The surface covered by the binder was a largely greasy one, made of helices and the loops beside them. Leucine, valine, alanine, phenylalanine and proline dominated it, with an acidic patch at one edge and two arginines set among the apolar residues. It belonged to a STAS domain-containing protein from Actinomycetes, and the binder was a small protein of three helices. Every structure and every outcome described here was computed; no assay was run, so whether any of these designs binds in reality is unknown.

The target sequence was: MPGRAGIPPQPCARLRESAVMTAPHSARLPALPSPDPAGMLRLRVRHPAPGTAVVEVSGEVDLATAPRLAEVVEARLRSTVSLVIVDLRRTTFLGVAGLRVLIRLKLLAAGADTDFYVDPGAAPAIRRLFSLFPLDCVRSGAAEGLTEIPLPRPAEQA

The starting binder, which served as the first parent sequence, was: NSNRELERLYREFQVKLDKAKSDEEAKRAFKEFIRKARSLDDVDDEDIEFIEKLYRWFVSSFGQ

Co-folded model of the target and the binder:
Amino acid sequence: MPGRAGIPPQPCARLRESAVMTAPHSARLPALPSPDPAGMLRLRVRHPAPGTAVVEVSGEVDLATAPRLAEVVEARLRSTVSLVIVDLRRTTFLGVAGLRVLIRLKLLAAGADTDFYVDPGAAPAIRRLFSLFPLDCVRSGAAEGLTEIPLPRPAEQA
Amino acid sequence: NSNRELERLYREFQVKLDKAKSDEEAKRAFKEFIRKARSLDDVDDEDIEFIEKLYRWFVSSFGQ
């Protein structure tokens, strides 16, 4: 069920809904105000190919939500995958806090010998941010289909 | 809380960066953000330091 305090904007607790139905019902918890800043970010991890993790990012990556993105991607960098892609195609806002996280994740991936790419999607503001602060891991199309993944590790030559 | 105020400043800053038509406009946006963020009570030094590093990166990359 909606479960989530009945708030329609669907924070949905999707950030890491573990299939637990913490539905507050019947005995209804106290009337809850409805702000849900966590509902502005949704993360979904896909494994489209062996050794590959794609972290799909929907919504907004800002100061409040960027730590959650970092946590999810770091967990993948600590696993046995050899390629991690951060997919920003459904991201509606990427702020400076998000850029900071991506810079750190690029460094962590290099230390883990894991290929790391960011698909910036098509949103003009996000592409503008990367034009102002170019990162060599940003690659248009990196998250499209399985055919967009097989590239040599570019940082390997560094 | 303090994150909400800093978040508002980041968003204002991001909008100004997105709309900037010149390096000078972008520099002003950086300086204004840094000034405002430093006036907040609970801003982490790491956040301020990161923005300052971005400013140095921006200036060094565009030759301004």
């Amino acid at each position: 069920m909606p479960g989530r305090a009945g708030i329609p904007p669907q924070p949905c607790a999707r950030l890491r809904e573990s299939a637990v139905m913490t539905a507050p019902h019947s005995a209804r918890l106290p009337a809850l105000p409805s702000p849900d800043p966590a509902g502005m970010l949704r993360l979904r991890v896909r494994h489209p190919a062996p050794g590959t993790a794609v972290v799909e990012v929907s919504g907004e990556v800002d100061l409040a939500t960027a730590p959650r993105l970092a946590e999810v991607v770091e967990a993948r960098l600590r696993s046995t995958v050899s390629l991690v892609i951060v997919d920003l195609r459904r991201t509606t806002f990427l702020g400076v806090a998000g850029l900071r996280v991506l810079i750190r994740l690029k460094l962590l991936a290099a230390g883990a010998d894991t290929d790391f790419y960011v698909d910036p999607g098509a949103a003009p503001a996000i592409r503008r941010l990367f034009s102002l602060f170019p990162l060599d891991c940003v690659r248009s199309g990196a998250a499209e289909g399985l055919t967009e993944i097989p590239l040599p590790r570019p940082a390997e030559q560094a | 809380n303090s994150n909400r105020e800093l978040e508002r400043l980041y968003r204002e800053f991001q909008v100004k960066l997105d709309k900037a038509k010149s390096d000078e406009e972008a520099k002003r946006a950086f300086k204004e953000f840094i000034r405002k963020a430093r006036s907040l009570d609970d801003v982490d030094d790491e956040d301020i330091e990161f923005i300052e590093k971005l400013y140095r990166w921006f200036v060094s990359s565009f030759g301004q």

In the starting model, helix 1 of the binder ran from the target's acidic loop (E60, D62) past L63, F93 and V96 towards A125, R128 and L132. Helix 3 covered V96, L99, R100, I103 and the F133–L135 loop, while helix 2 contributed F30, against F133.

The first candidate carried E7Y/Q14K/F30H/D47E. Under these mutations, the interface with the target was predicted to become much weaker, and the parent sequence was kept. In the parent, binder E7 lay against the target's D62 although both are acidic, Q14 touched F93 and G95, F30 met F133, and D47 formed a salt bridge with R100. The variant had no reliably predicted placement, so its new contacts cannot be read, nor can the four changes be separated. Lysine, being charged, was probably a poor match for the apolar side of F93.

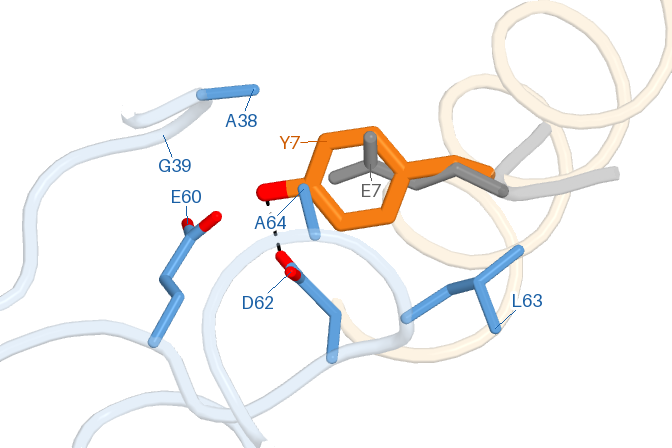
E7Y on helix 1 of the binder, with the old side chain in gray, the new one in orange and target residues including E60, D62 and L63 in blue. Only one of the repeated predictions is pictured each time, with dashes for its possible hydrogen bonds; only those that persist from model to model count as bonds in the text.

The next candidate combined E7A/R11E/F50I/F62Y. With these mutations made, the binder was predicted to bind the target far worse, and the parent sequence again stood. R11, on helix 1, had bridged the target's E60 and D62 and rested on F93; F50, on helix 3, had covered V96, R100 and I103. F62 had no steady contact to lose. No dependable pose was predicted, but R11E placed a negative charge where the target is already negative, which likely caused repulsion.

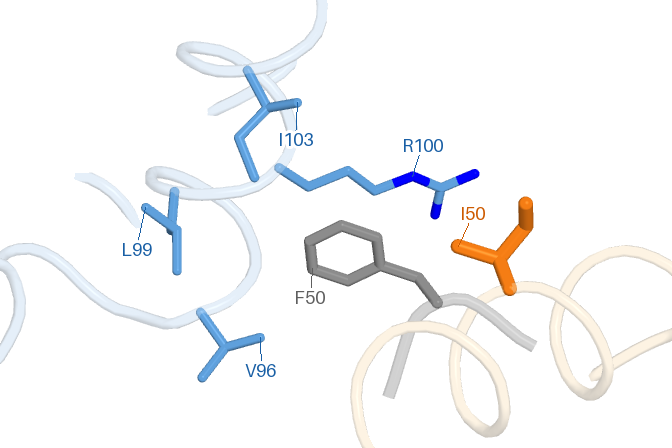
F50I on helix 3, the variant laid onto the earlier design's pose, near the target's V96, L99, R100 and I103.

R11M/L17D followed, both on helix 1. When it came to this pair, predicted binding to the target got much worse, and the mutations were dropped. R11M removed the charge that had paired with the target's E60 and D62, while L17D put an acid where a leucine had touched L132. Either could have been costly, since one gave up a charge pair and the other set a charge against a greasy residue. The pose was too uncertain to tell them apart.

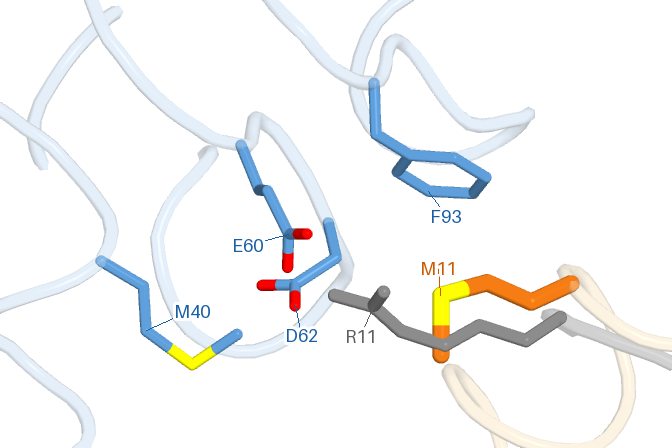
R11M on helix 1, the variant laid onto the earlier design's pose, near the target's M40, E60, D62 and F93.

A single mutation came next, F30Y on helix 2. Once the binder took on F30Y, its engagement with the target was expected to be severely impaired, so phenylalanine was retained. F30 had packed against the target's F133. Tyrosine keeps the aromatic ring but adds a polar hydroxyl, which may have been unwelcome at this apolar contact. That remains an inference, because the variant's placement was not predicted with confidence.

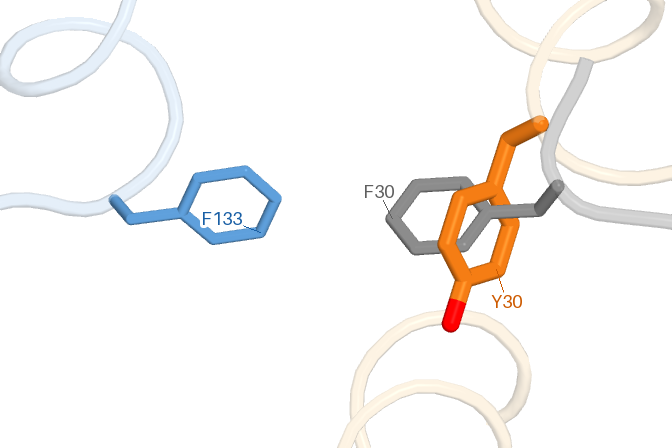
F30Y on helix 2, the variant laid onto the earlier design's pose, facing the target's F133.

The following candidate held Q14A/D18E/F30A/F50N. Under these mutations, the modelled interface became much weaker, and none was carried forward. In the parent, Q14 touched the target's F93 and G95, D18 touched A125 while its backbone hydrogen-bonded to R128, F30 met F133, and F50 covered V96, R100 and I103. Three of the four replacements were smaller than the originals, so lost apolar contact is a plausible cause. Without a trustworthy pose, no single mutation could be blamed.

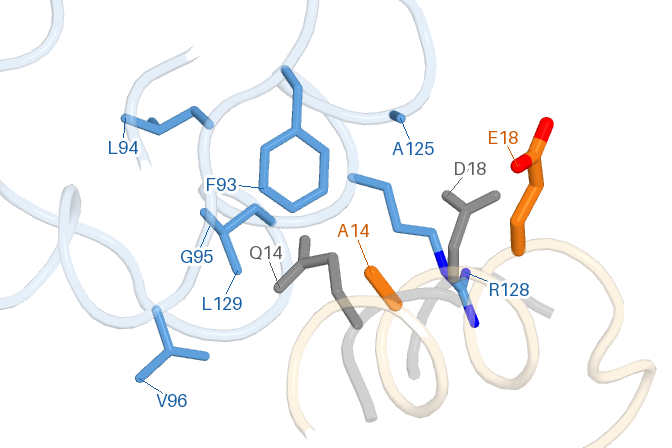
Q14A and D18E on helix 1, the variant laid onto the earlier design's pose, near the target's F93, G95, A125 and R128.

A20W/W57Y was then tried. With both mutations in place, the binder was predicted to bind the target far worse, and the parent sequence was unchanged. A20 sits in the loop after helix 1, where its backbone hydrogen-bonded to the target's R128; W57, on helix 3, spread over F133, P134 and L135. Tryptophan is far bulkier than alanine and may have crowded the loop, but the pose was unclear and the two effects could not be divided.

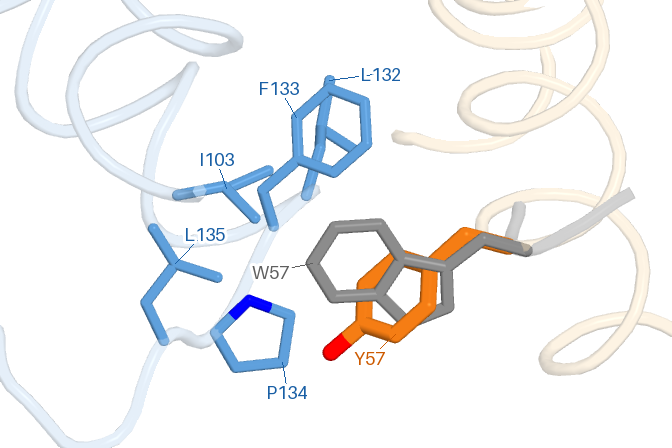
W57Y on helix 3, near the target's I103, L132, F133, P134 and L135.

Y10H, in the middle of helix 1, was tested alone. When it came to Y10H, predicted binding to the target got better, and the mutation was carried into a new parent sequence. Y10 had touched the target's L63 and V96. H10 gave up L63, touched G95 and V96, and its side chain hydrogen-bonded to the backbone of V96. Nearby, Q14 gained a hydrogen bond to the backbone of T92, and both Q14 and L17 reached A125, while F13 lost V96. The added polar links probably helped.

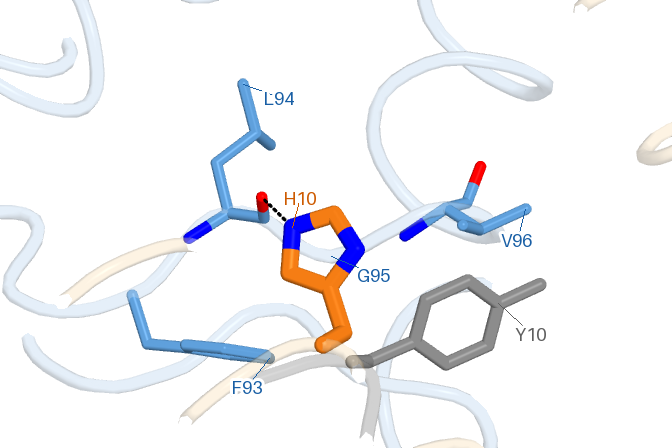
Y10H on helix 1, the old binder laid onto the new pose, near the target's F93, L94, G95 and V96.

On this parent, A20T/F50Y/W57M/F62Y was built. Once the binder took on these mutations, its engagement with the target was expected to be severely impaired, and the parent sequence remained. T20 kept its backbone hydrogen bond to the target's R128 and added one from its side chain; Y62 gained hydrogen bonds to S131. Against this, Y50 lost I103, M57 lost P134, and Q14 lost its bond to the backbone of T92. These mixed changes do not clearly account for so large a drop.

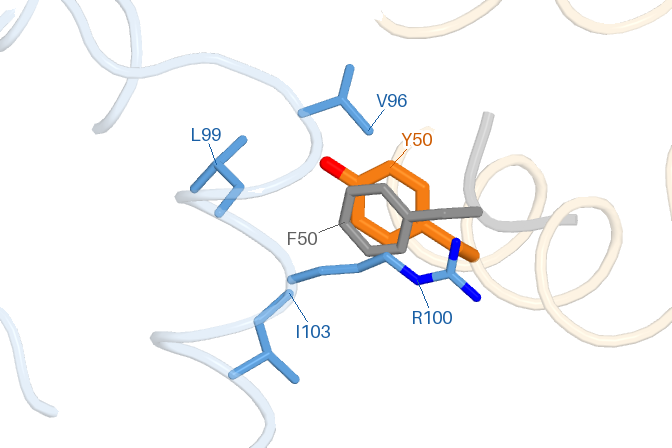
F50Y on helix 3, near the target's V96, L99, R100 and I103.

W57I tested position 57 by itself. Under W57I, the interface with the target was predicted to become much weaker, and tryptophan was kept. W57 had covered the target's F133, P134 and L135, whereas I57 held only F133. F13 gained L129, and F30 and F58 gained L132, yet these contacts did not compensate in the prediction. Isoleucine is smaller and likely too short to cover the loop.

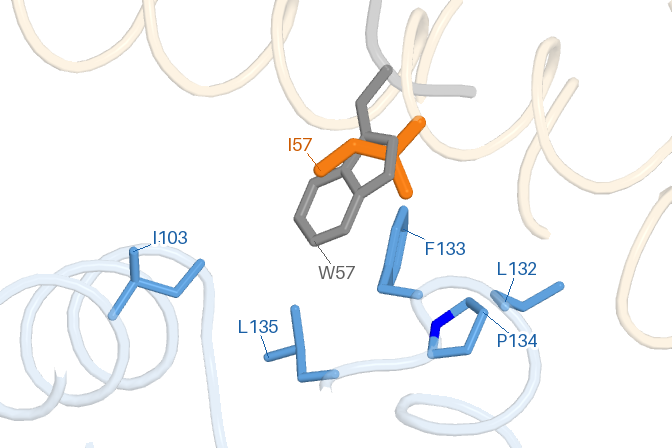
W57I on helix 3, near the target's I103, L132, F133, P134 and L135.

A26L/F62N paired a helix 2 mutation with one near the end of helix 3. With these made, the binder was predicted to bind the target worse, so both were discarded. L26 gained contact with the target's R128, where A26 had hardly reached the surface. N62, however, kept little of F62's contact with L132, and W57 lost P134. Asparagine is smaller and more polar than phenylalanine, which suggests a poor fit beside a leucine, though the pair was not separated here.

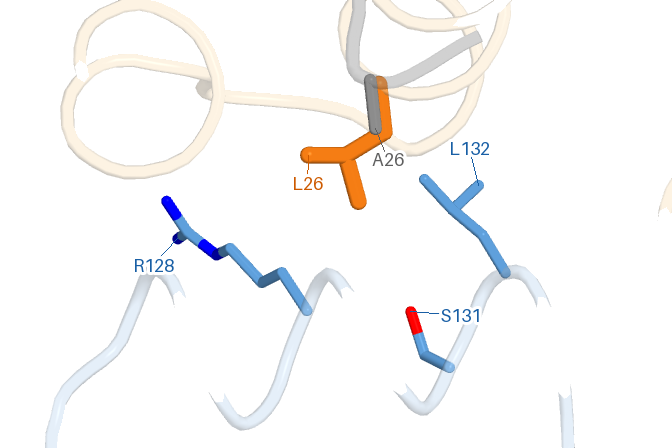
A26L on helix 2, near the target's R128, S131 and L132.

The next candidate joined N3S/H10F/W57M/F62H. When it came to this set, predicted binding to the target got better, and all four mutations entered the parent sequence. F10 kept the target's G95 and V96 and added L99 and L129, giving up the histidine's hydrogen bond. S3 rested on L63. H62 kept L132 and its side chain hydrogen-bonded to the backbone of S131 and L132. M57 held F133 and L135 but lost P134. The apolar ring of F10 probably suited its greasy surroundings, although the gain belonged to the set as a whole.

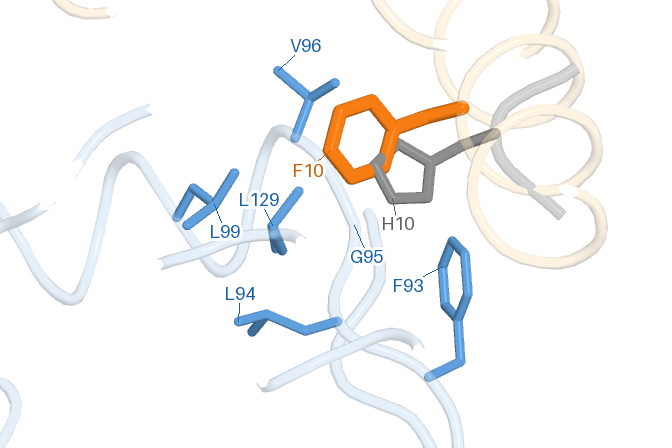
H10F on helix 1, near the target's G95, V96, L99 and L129.

E7S/F33I/D47Q/S61G was then placed on the new parent. Once the binder took on these mutations, its engagement with the target was expected to be severely impaired, and they were rejected. E7 had touched D62 and L63 and hydrogen-bonded through its side chain to the backbone of L63; S7 made only marginal contact there. Q47 lost the salt bridge with the target's R100, and G61 lost P134. Residue 33 had no steady contact before or after. The whole pose shifted, and F10 lost G95, L99 and L129. The missing charge pair at R100 may have contributed.

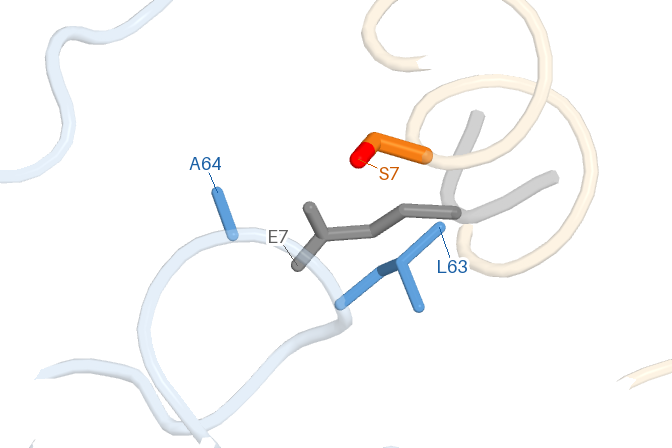
E7S on helix 1, the old binder laid onto the new pose, near the target's L63 and A64.

R4E/Q14M changed two positions on helix 1. Under this pair, the interface with the target was predicted to become stronger, and both mutations were carried forward. M14 kept the target's F93 and A125 and extended to I126 and L129, at the cost of the glutamine's hydrogen bond to the backbone of L94. Residue 4 only grazed L63 in either form. Methionine's apolar side chain therefore seems the likelier source of the gain, though it was not tested apart from R4E.

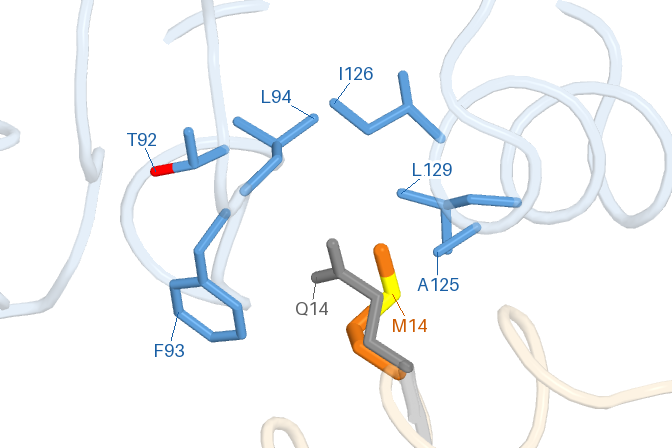
Q14M on helix 1, near the target's F93, L94, A125, I126 and L129.

A26L returned in the next candidate, now with S61A. With A26L/S61A made, the binder was predicted to bind the target about equally well, and the parent sequence was left as it was. L26 again gained contact with the target's R128, and A61 kept the contact with P134 that S61 had made. The serine's hydroxyl was apparently not needed there, and the extra contact from L26 brought no visible benefit.

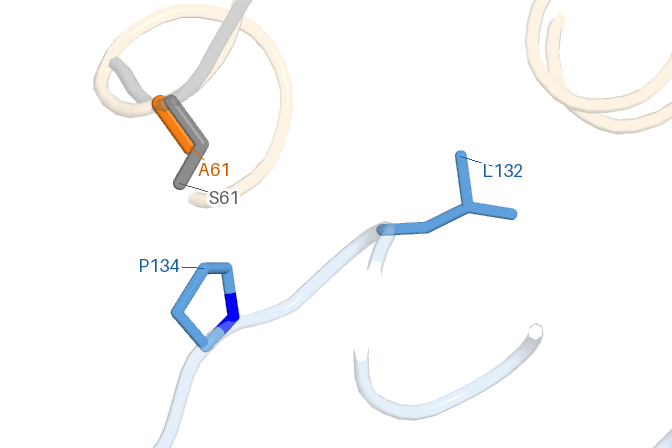
S61A on helix 3, near the target's L132 and P134.

E7K/L17Q/D47H/K53Y followed. When it came to these four, predicted binding to the target got worse, and none was kept. K7 formed salt bridges with the target's E60 and D62 and touched F93, a seemingly better charge match than glutamate. Elsewhere, Q17 lost A125 and L129, H47 exchanged the salt bridge with R100 for contacts with L63, V96 and A97, and residue 53 barely met I103 in either form. The pose also moved. Losing apolar contact at position 17 may have outweighed the new charge pairs.

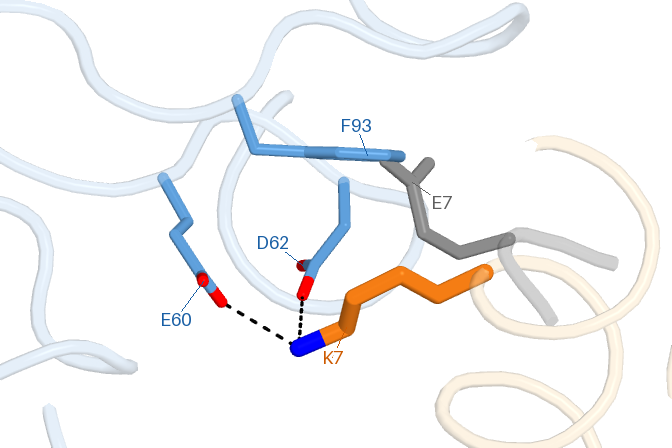
E7K on helix 1, the old binder laid onto the new pose, near the target's E60, D62 and F93.

L17H then examined position 17 alone. Once the binder took on L17H, its engagement with the target was expected to be severely impaired, and leucine stayed. L17 lay against the target's A125, R128, L129 and L132, and its backbone hydrogen-bonded to R128. No dependable pose was predicted for the histidine, but a more polar side chain probably sat poorly among these mostly apolar neighbors.

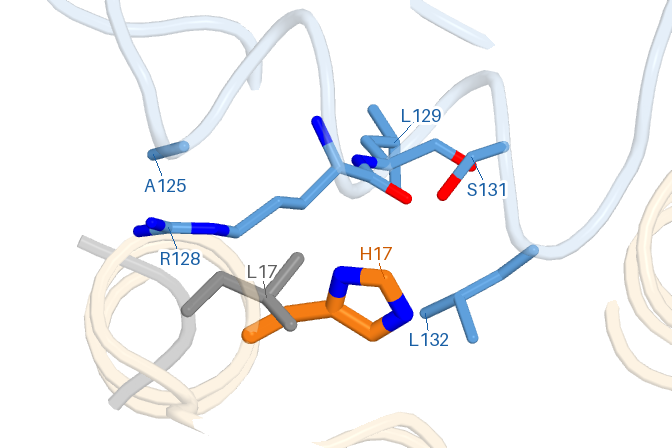
L17H on helix 1, the variant laid onto the earlier design's pose, near the target's A125, R128, L129 and L132.

The candidate after that carried F10I/M14R/E46F/F58L. Under these mutations, the modelled interface became much weaker, and the parent sequence was retained. F10 had touched the target's G95, V96 and L129; M14 had covered F93, A125, I126 and L129; the backbone of E46 had hydrogen-bonded to R100; and F58 had met L132. Arginine at position 14 likely forced a charge into an apolar area, but the pose was unreliable and the other three changes may have mattered as much.

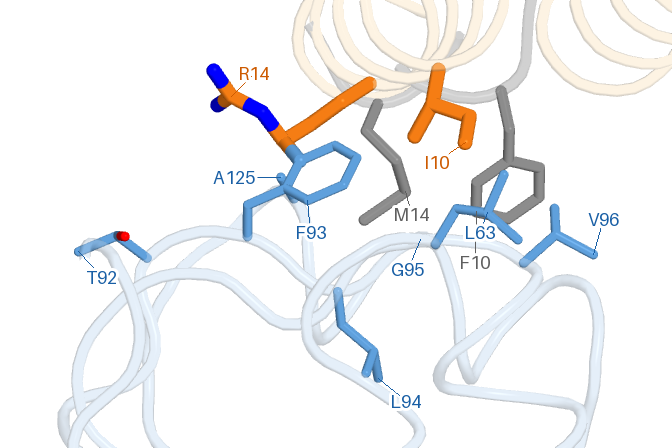
F10I and M14R on helix 1, near the target's F93, G95, V96 and A125.

F10H/I34L restored histidine at position 10 and altered helix 2. With these made, the binder was predicted to bind the target worse, so F10 and I34 were kept. H10 still touched the target's G95 and V96 but lost L129, while residue 34 had no steady contact in either form. The less apolar ring at position 10 is the probable cause, although I34L was not ruled out.

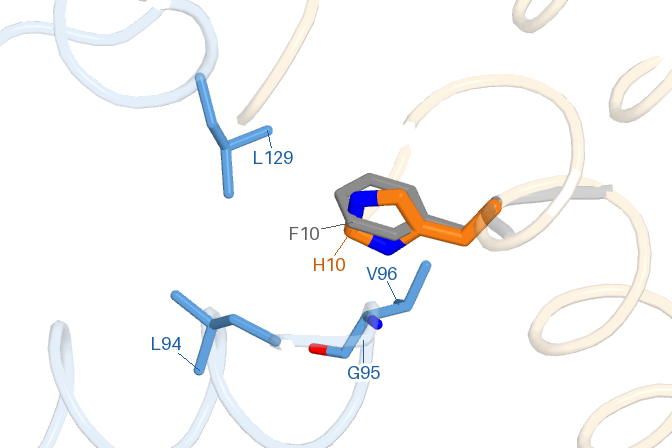
F10H on helix 1, the old binder laid onto the new pose, near the target's G95, V96 and L129.

A26L/F30A placed both mutations on helix 2. When it came to this pair, predicted binding to the target stayed about where it was, and the parent sequence did not change. L26 gained R128 and L132. A30 kept L132 but lost F133, which F13 now touched instead. L54 lost L99, and H62 lost its hydrogen bond to the backbone of L132. The gains and losses perhaps offset one another, so phenylalanine at position 30 seemed less critical in this context than F30Y had implied in the starting sequence.

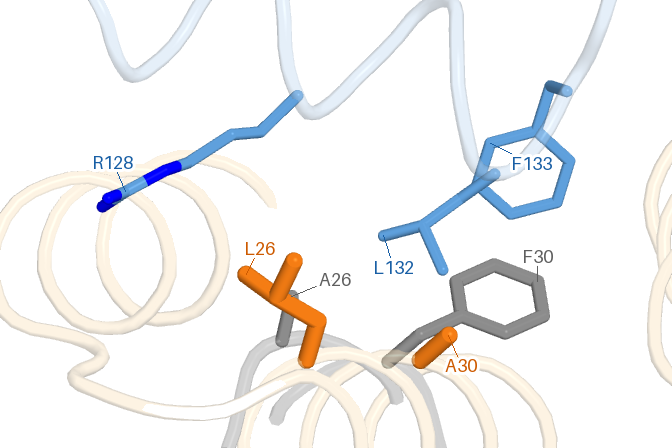
A26L and F30A on helix 2, near the target's R128, L132 and F133.

The best design overall was the one that had gained R4E/Q14M. It differed from the start by N3S, R4E, Y10F, Q14M, W57M and F62H, and was predicted to bind far better than the starting sequence: NSSEELERLFREFMVKLDKAKSDEEAKRAFKEFIRKARSLDDVDDEDIEFIEKLYRMFVSSHGQ

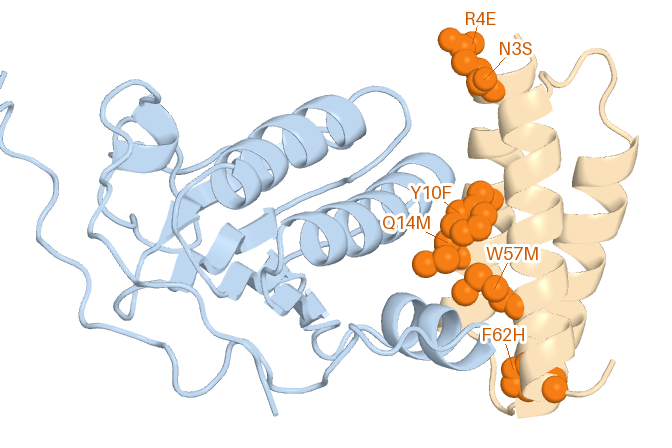
The whole final complex, with the target in pale blue, the binder in pale orange and the side chains that differ from the start shown as orange spheres.

Taken together, the predictions favored a binder whose helix 1 presents an apolar stripe to this target. Position 10 did best with phenylalanine against G95, V96 and L129; histidine improved on tyrosine but fell behind phenylalanine. Position 14 favored methionine, and lysine, arginine and alanine appeared only in candidates that failed. Position 17 called for leucine: histidine alone was strongly unfavorable, and aspartate and glutamine occurred in weaker combinations.

Charge mattered at the edges. The predictions favored keeping R11 towards E60 and D62, and D47 opposite R100, since every candidate that altered either one did worse, though always alongside other mutations. E7 was also best left alone, despite its acidic neighbor; even lysine there came with a weaker result.

On helix 3, F50 suited the surface formed by V96, L99, R100 and I103, and no candidate that replaced it succeeded. Position 57 needed a side chain long enough to reach F133 and L135: methionine could serve in the right context, whereas isoleucine could not. Position 62 accepted histidine, which combined contact with L132 and hydrogen bonds to the backbone, while asparagine looked doubtful. Positions 26 and 61 offered little to gain from the changes tried. What the predictions most advised against was placing polar or charged groups against the leucine-rich center, shortening the side chains that cover it, or giving up the charge pairs at its rim.